Designing a nanobody against a winged helix-turn-helix regulator

The nanobody covers a patch of helices and a connecting loop on a winged helix-turn-helix transcriptional regulator from a Clostridiaceae bacterium. This surface mixes hydrophobic side chains with acidic and basic ones.

Target sequence: MDRIELEKRADMIKAISHPDRLCIVFGLCRHQCNVGQIQNKLGLSQSGLSQHLAKLKAAGIIRGERNGKQICYHVVDGLARDVVELVFIGLDMTEEDCF

Starting nanobody: QVQLVESGGGSVQAGGSLRLSCAASGRTLSDSIVAWFRQAPGKERENVAVIDVKYGVTYYAESVKGRFTISRDNAKNTVYLQMNSLKPEDTAVYYCAAVERGSFGGRKPSDYAYWGQGTQVTVSS

Predicted complex (target, then binder):
């Protein structure tokens, strides 16, 4: 059990080891239902965004829920959220820098 | 709701020290990001320091690094700003601000939901 949990946490850290994915988690914590805004602000192609979302989803960090014609993503891993927020401490980031 | 009250401001000679306190009521700060900001006359409000109260991780503006220390006392539901080696340019109204973890409190005033009324610090040469 503890070894399996350690491996899951290593996979989570690997999944957030990218500036765009750190910004995606940051943005989803503040603006859950607008992946198009995230894509536009980060300058990502649709395939680039889909690859990042797939990695975060596979690591259990986010979950998508359909809301009408769009998918709303939620950050569902509390430890991942805590780690990402710690990474942002002291960065001179605005919503414009990630969104 | 979080209510924040700053105290510990005053007048001091250059080279002196002051400790500011930010006492919270209504809710604990233990799951909050807390920051100190300051505003000198005619200037914009600027970040001085940030603390993630849960984990104790801190950040300092370059202008105060090495002279100021932000800290917490969870038993007193209070965050402190120890200000040493004060300079006349540190003269400002100092504000405590807070936001719940998960909202990504940083260096911008707009990152914070709750604000104290401020406490004056005056450093004379």
């Amino acid at each position: 059990m503890d070894r399996i949990e350690l491996e899951k946490r290593a996979d989570m850290i690997k999944a957030i080891s990218h500036p765009d994915r750190l910004c995606i988690v940051f943005g989803l914590c503040r603006h859950q239902c607008n992946v198009g805004q995230i894509q536009n602000k980060l300058g990502l192609s649709q395939s680039g965004l889909s690859q990042h979302l797939a990695k975060l989803k596979a690591a259990g960090i986010i979950r998508g829920e359909r809301n009408g014609k769009q998918i709303c993503y939620h950050v569902v891993d509390g430890l991942a959220r805590d780690v990402v927020e710690l990474v942002f401490i002291g960065l001179d980031m605005t919503e414009e820098d990630c969104f | 709701q979080v209510q924040l009250v700053e105290s510990g401001g005053g007048s001091v000679q250059a080279g002196g020290s002051l400790r500011l306190s930010c006492a919270a009521s209504g809710r604990t700060l233990s799951d909050s990001i807390v920051a100190w900001f300051r505003q000198a006359p005619g200037k914009e409000r600027e970040n001085v320091a940030v603390i993630d109260v849960k984990y104790g991780v801190t950040y300092y503006a370059e202008s105060v690094k090495g002279r100021f220390t932000i800290s917490r006392d969870n038993a007193k539901n209070t965050v402190y700003l120890q200000m040493n080696s004060l300079k006349p340019e540190d003269t400002a109204v100092y504000y405590c601000a807070a936001v719940e973890r998960g909202s990504f409190g940083g260096r911008k005033p707009s990152d914070y939901a709750y604000w104290g009324q401020g406490t004056q610090v005056t450093v004379s040469s």

Residues are numbered sequentially along each chain, not by an antibody scheme, and belong to the nanobody unless assigned to the target. All structures and outcomes here come from computation rather than laboratory measurement. Each round modifies the parent, meaning the best design so far.

What does Y59H + F104I do to the starting design? Predicted binding is weaker. Y59 in CDR2 rests on target G90, while F104 in CDR3 lies against target F26, C29, V84, E85 and F88. Isoleucine may cover that patch less well than a ring, but the variant cannot be placed reliably, and either replacement could be responsible.

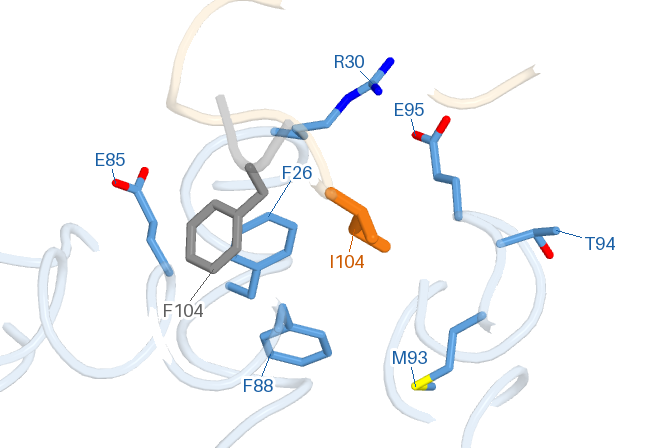
F104I near target F26, E85 and F88, with the old side chain gray, the new one orange and target residues blue. In every panel, a dashed line is a polar contact in that particular model; only those that persist from model to model count as bonds in the text.

How does S103R + S110R + D111N + A113D fare? Predicted binding is stronger, and this becomes the parent. Position 110, previously without a steady contact, now touches target T94 and forms a salt bridge with target E96. N111 trades a salt bridge with target R30 for a hydrogen bond to the backbone of target M93. R103 lies against the like-charged target R30 in place of serine's backbone hydrogen bond, and position 113 still has no steady partner. Elsewhere, V50 meets target I89 and R107 gains a backbone hydrogen bond with target L91. A better grip around the target's loop plausibly outweighs the losses.

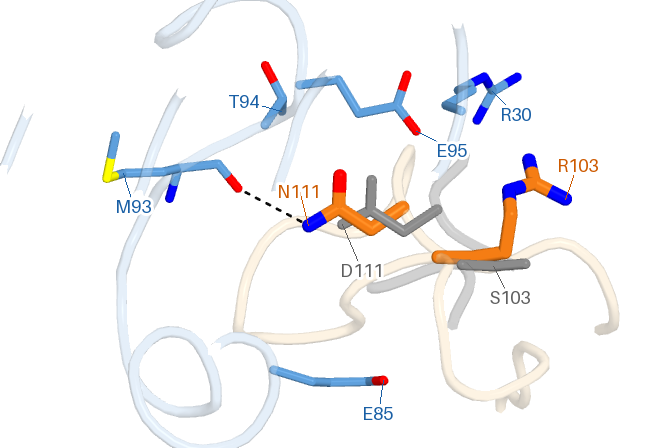
S103R and D111N beside target R30, M93 and T94.

What follows from Y55K + R103H? The result is weaker predicted binding. Y55 hydrogen-bonds to target D82 and leans on target L86, a double role that lysine may fill poorly despite its suitable charge. Histidine might ease R103's repulsion with target R30, but the new contacts are uncertain.

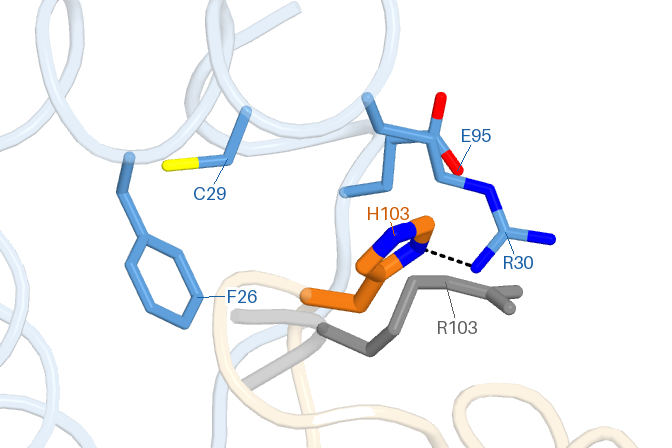
R103H near target F26, C29 and R30.

Where does V57T + R101A + G106S + N111H lead? Predicted binding is far weaker, with no dependable placement. In the parent, V57 touches target L86 and I89, R101 pairs with target D82, G106 skims the target's loop and N111 bonds to target M93. Added polarity at 57 or crowding at 106 could contribute.

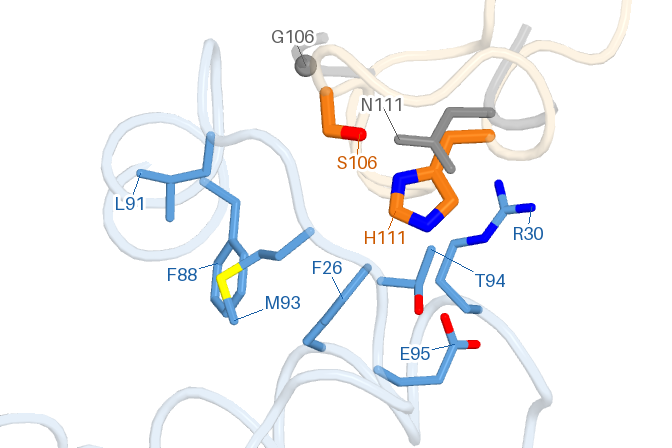
N111H and G106S with target F88, L91 and M93.

What happens with Y55V + R103Y? This pair makes predicted binding much weaker. Valine cannot reproduce Y55's hydrogen bond to target D82, and tyrosine at 103 swaps a flexible charged chain for a ring beside target R30. The new arrangement is unresolved, though the losses with both lysine and valine suggest that Y55 is useful.

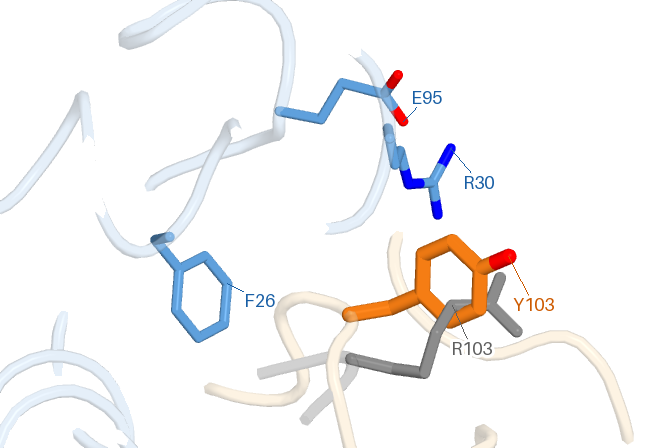
R103Y beside target F26, R30 and E95.

How does D52E + R101G + G102E + G106L compare with the parent? Its predicted binding is far weaker, and its position is uncertain. The round lengthens D52 beside target L86, removes R101's salt bridge with target D82 and adds bulk at G106. Since G102's backbone bonds to target E85, glutamate there may bring negative charges together.

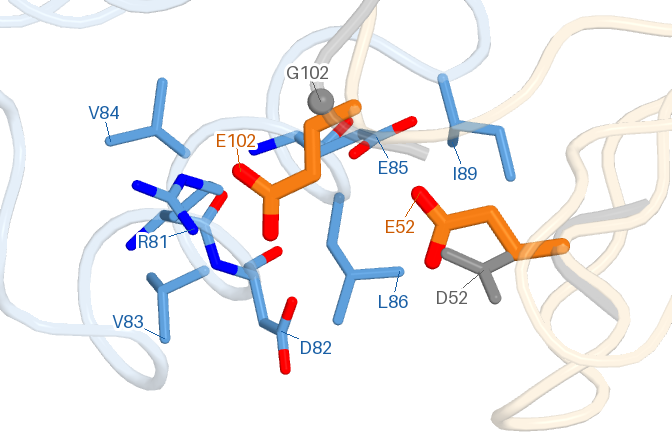
G102E and D52E laid onto the parent's pose, near target D82, E85 and L86.

What is the effect of G106L + R107P + K108S + R110G? Much weaker predicted binding follows. The side chains that pair K108 with target D92 and R110 with target E96 are gone, and proline could disturb R107's backbone bond to target L91. These likely costs are inferred from the parent, since no trustworthy complex emerges.

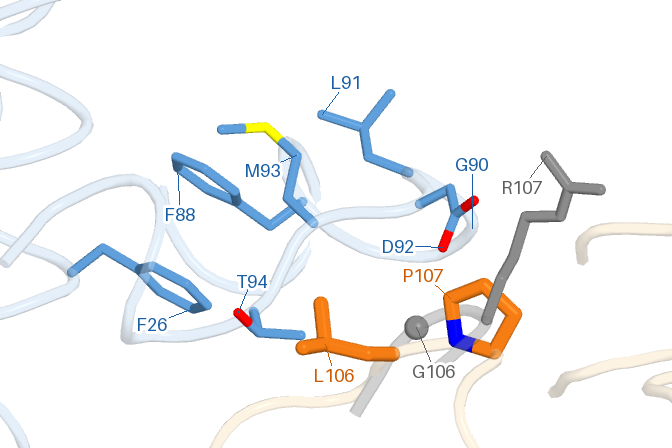
R107P and G106L along target G90, L91 and D92.

What about G102M + F104S? Predicted binding is again far weaker, and the new contacts are unknown. Serine is probably too small and polar to stand in for F104 against target F26, C29 and V84, while methionine adds bulk where G102 bonds to target E85.

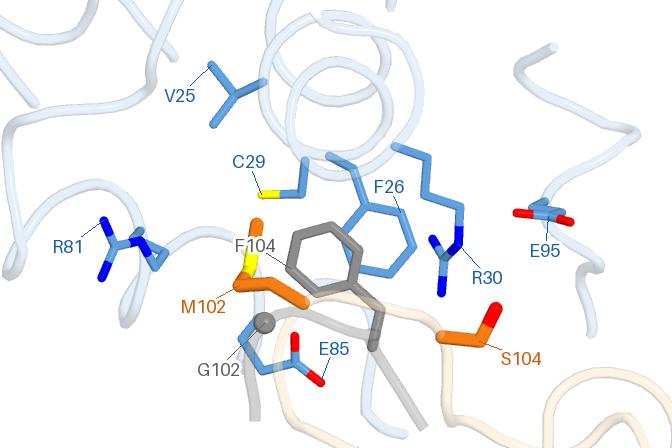
F104S and G102M near target F26, C29 and E85.

What does R101G + G102H bring? It gives stronger predicted binding, and both replacements are carried forward. Position 101 loses its salt bridge with target D82 and only grazes target E85. H102, however, keeps the backbone hydrogen bond to target E85, adds another hydrogen bond to it and rests against target R81. G105 also gains a backbone bond with target G90. R101 is therefore dispensable in this pairing, and position 102 can accept a side chain, perhaps best one that complements the nearby acid.

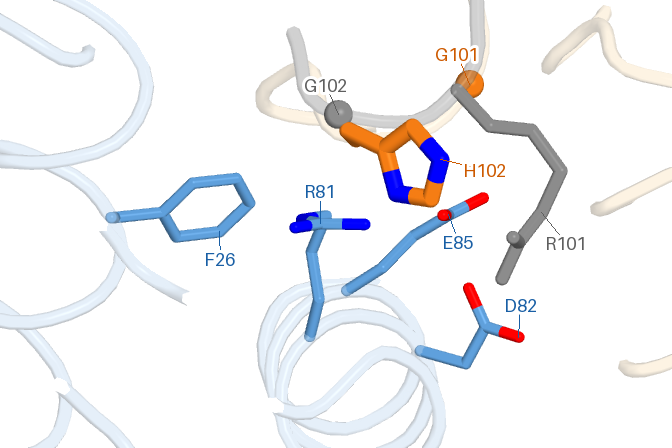
G102H and R101G beside target R81, D82 and E85.

How does the new parent respond to I33V + V57Q? Predicted binding becomes far weaker. I33 in CDR1 touches target E85 and I89, and V57 touches target L86. Shortening one and making the other polar may erode hydrophobic contact with this helix, although no reliable structure confirms it.

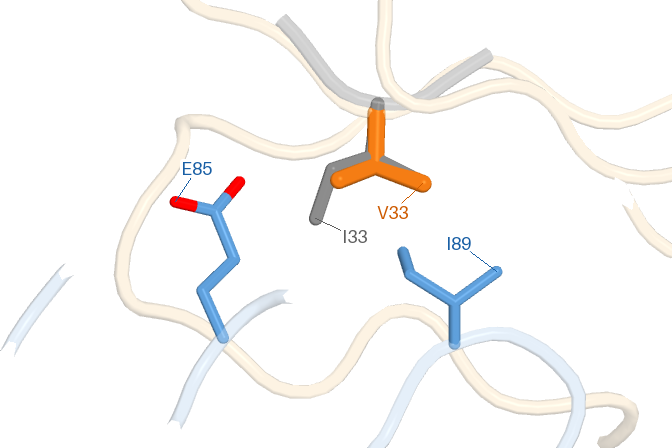
I33V with target E85 and I89.

What comes of D52F + K108R? Predicted binding is weaker. F52 removes a negative charge near target E85 and lies against target D82, E85 and L86, but lacks D52's contact with target I89. R108 keeps lysine's salt bridge with target D92. Elsewhere, I33 loses target I89, and H102 and G105 lose their backbone bonds to the target, suggesting that the larger side chains shift the fit.

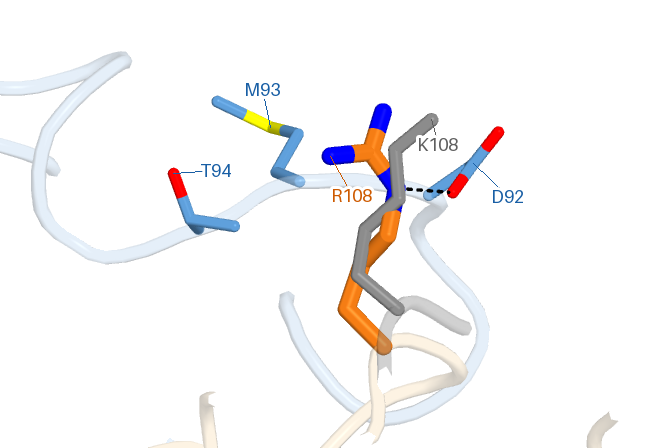
K108R beside target D92, M93 and T94.

How does I33V + R110Y turn out? The variant has far weaker predicted binding and no settled placement. Tyrosine cannot keep R110's salt bridge with target E96, and valine has less reach toward target I89. I33V recurs from an earlier large loss, but is never tested alone.

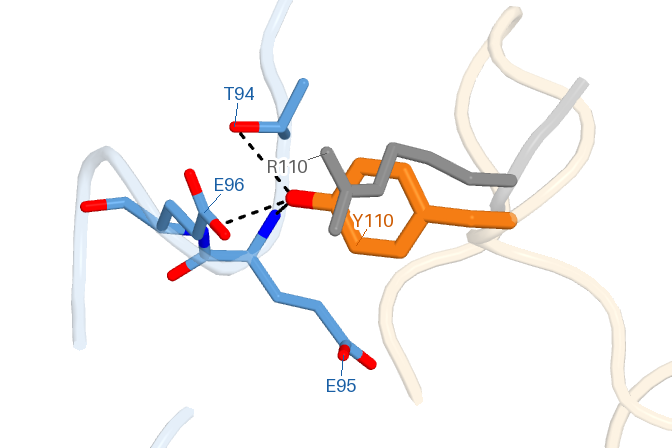
R110Y near target T94, E95 and E96.

What does V50M + D52W + K54N + Y59H do in CDR2? It leaves predicted binding much weaker. V50 and D52 already touch target I89, so larger residues may crowd it. Asparagine also forfeits K54's salt bridge with target D82, and histidine alters the ring over target G90. The modelled complex is too uncertain to separate these effects.

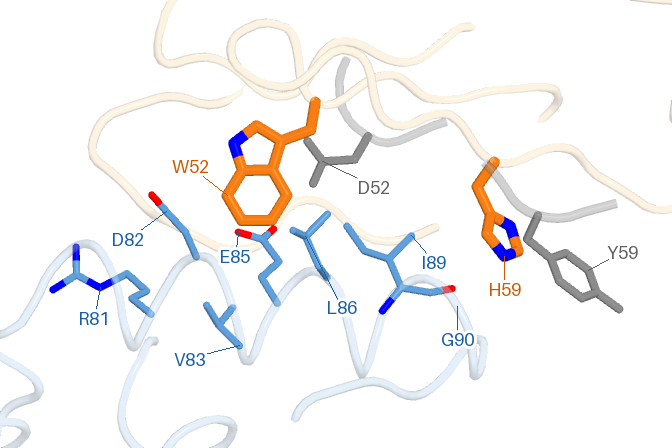
D52W and Y59H with target E85, L86, I89 and G90.

And Y55F + T58S + F104Y + G106H? Predicted binding is far weaker, without a reliable arrangement. Y55 loses the hydroxyl that probably bonds to target D82, while F104, lying in this parent against target F26, F88 and M93 to E95, gains one. T58 and G106 only brush the target, but histidine at 106 may need more room than is available.

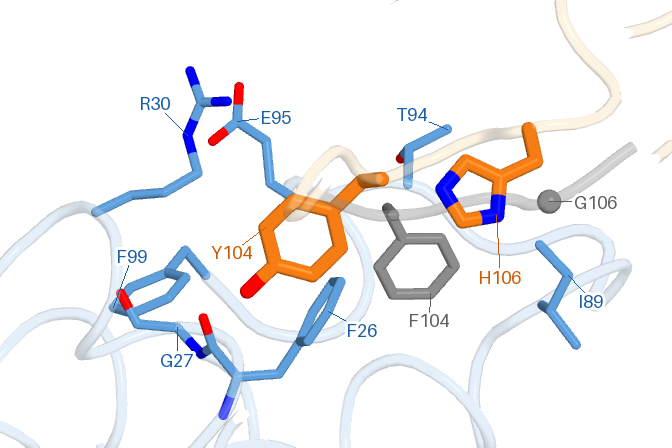
F104Y and G106H near target F26, R30, I89 and T94.

What results from V50A + G106F? Here too, predicted binding is much weaker and the placement unclear. Alanine trims the side chain that touches target I89, and phenylalanine may be too bulky where G106 passes target F88, G90, L91 and M93.

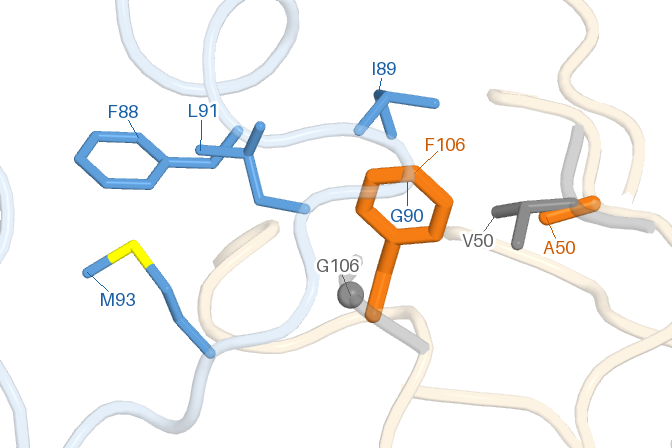
G106F and V50A laid onto the parent's pose, with target F88, I89 and L91.

Which way does G101S + N111L go? Predicted binding is stronger, making this the parent. N111 makes only glancing contacts by this stage, whereas L111 settles against target F26 and T94 and bonds through its backbone to target R30. R103 and F104 also gain backbone bonds to that arginine. In exchange, H102 loses target R81 and its backbone bond to target E85, and R103 loses a salt bridge with target E95. Since S101, like glycine, merely grazes target E85, hydrophobic contact at 111 is a plausible explanation, though the round does not isolate it.

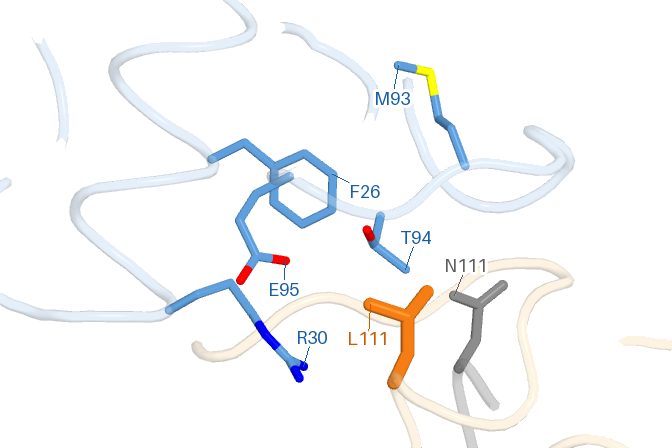
N111L beside target F26, R30 and T94.

What changes with G105A + K108L? Predicted binding turns far weaker. L108 still touches target D92, M93 and T94, but cannot form lysine's salt bridge. A105 brushes target I89 as well as F88, and I33 loses target E85. R107 takes up a salt bridge with target D92, so the contacts only partly explain so large a drop.

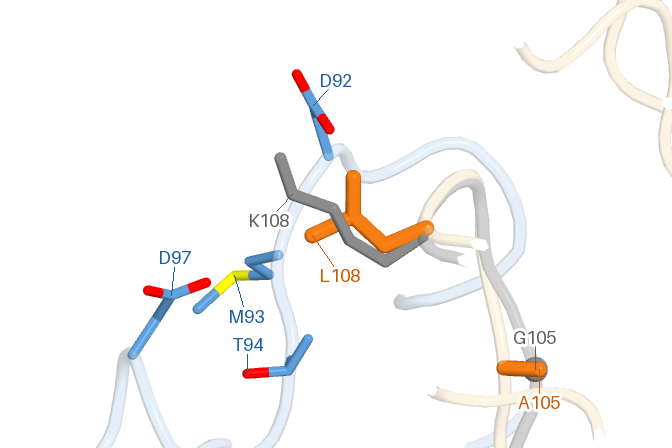
K108L and G105A near target D92, M93 and T94.

How does F104H + L111H perform? Its predicted binding is far weaker, and no dependable complex emerges. Both parent residues touch target F26, and F104's other partners include target C29, V84 and F88. Histidine is probably too polar for this largely hydrophobic patch.

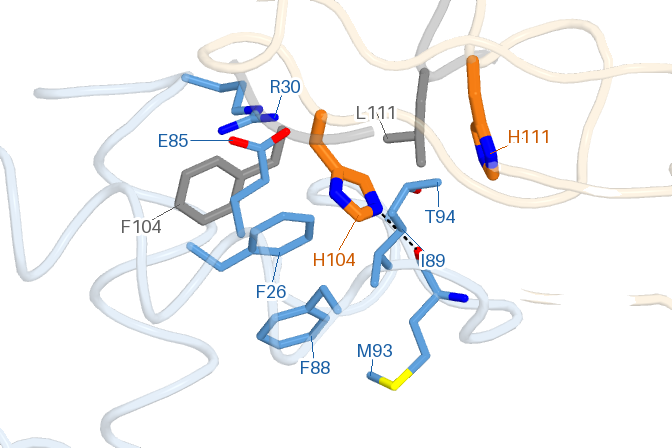
F104H and L111H with target F26, R30 and F88.

The best design is the parent left by G101S + N111L. Relative to the start it carries R101S + G102H + S103R + S110R + D111L + A113D. Its predicted binding is far stronger, and its interface is modelled with moderate confidence.

Final nanobody: QVQLVESGGGSVQAGGSLRLSCAASGRTLSDSIVAWFRQAPGKERENVAVIDVKYGVTYYAESVKGRFTISRDNAKNTVYLQMNSLKPEDTAVYYCAAVESHRFGGRKPRLYDYWGQGTQVTVSS

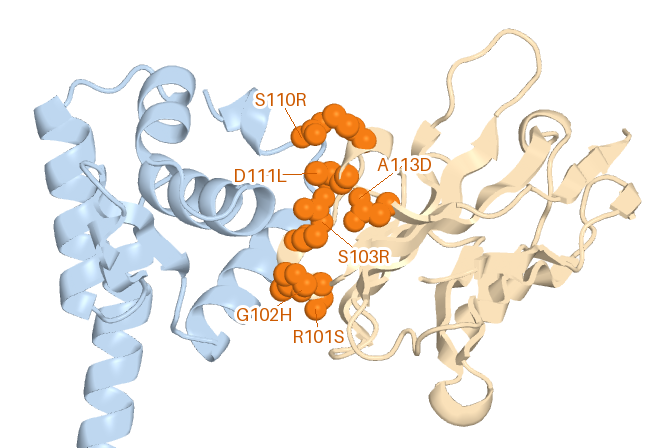
The final complex, with the target pale blue, the nanobody pale orange and side chains that differ from the start as orange spheres.

The predictions favor hydrophobic contact with the target's helices: phenylalanine at 104 against target F26, C29, V84 and F88, leucine at 111 beside target F26, and the aliphatic I33, V50 and V57 over target L86 and I89. Around these, they favor partners for the target's acids: K54 and Y55 for target D82, a positive side chain at 108 for target D92, and arginine at 110 for target E95 or E96. Backbone hydrogen bonds tie positions 103, 104 and 111 to target R30, and 107 to target L91.

Because every round combines replacements, preferences at single positions remain inferences. With that caution, the predictions argue against smaller or more polar residues at 104, enlarging D52 or G106, shortening I33, making V57 polar, replacing Y55, and removing the positive charge at 108 or 110.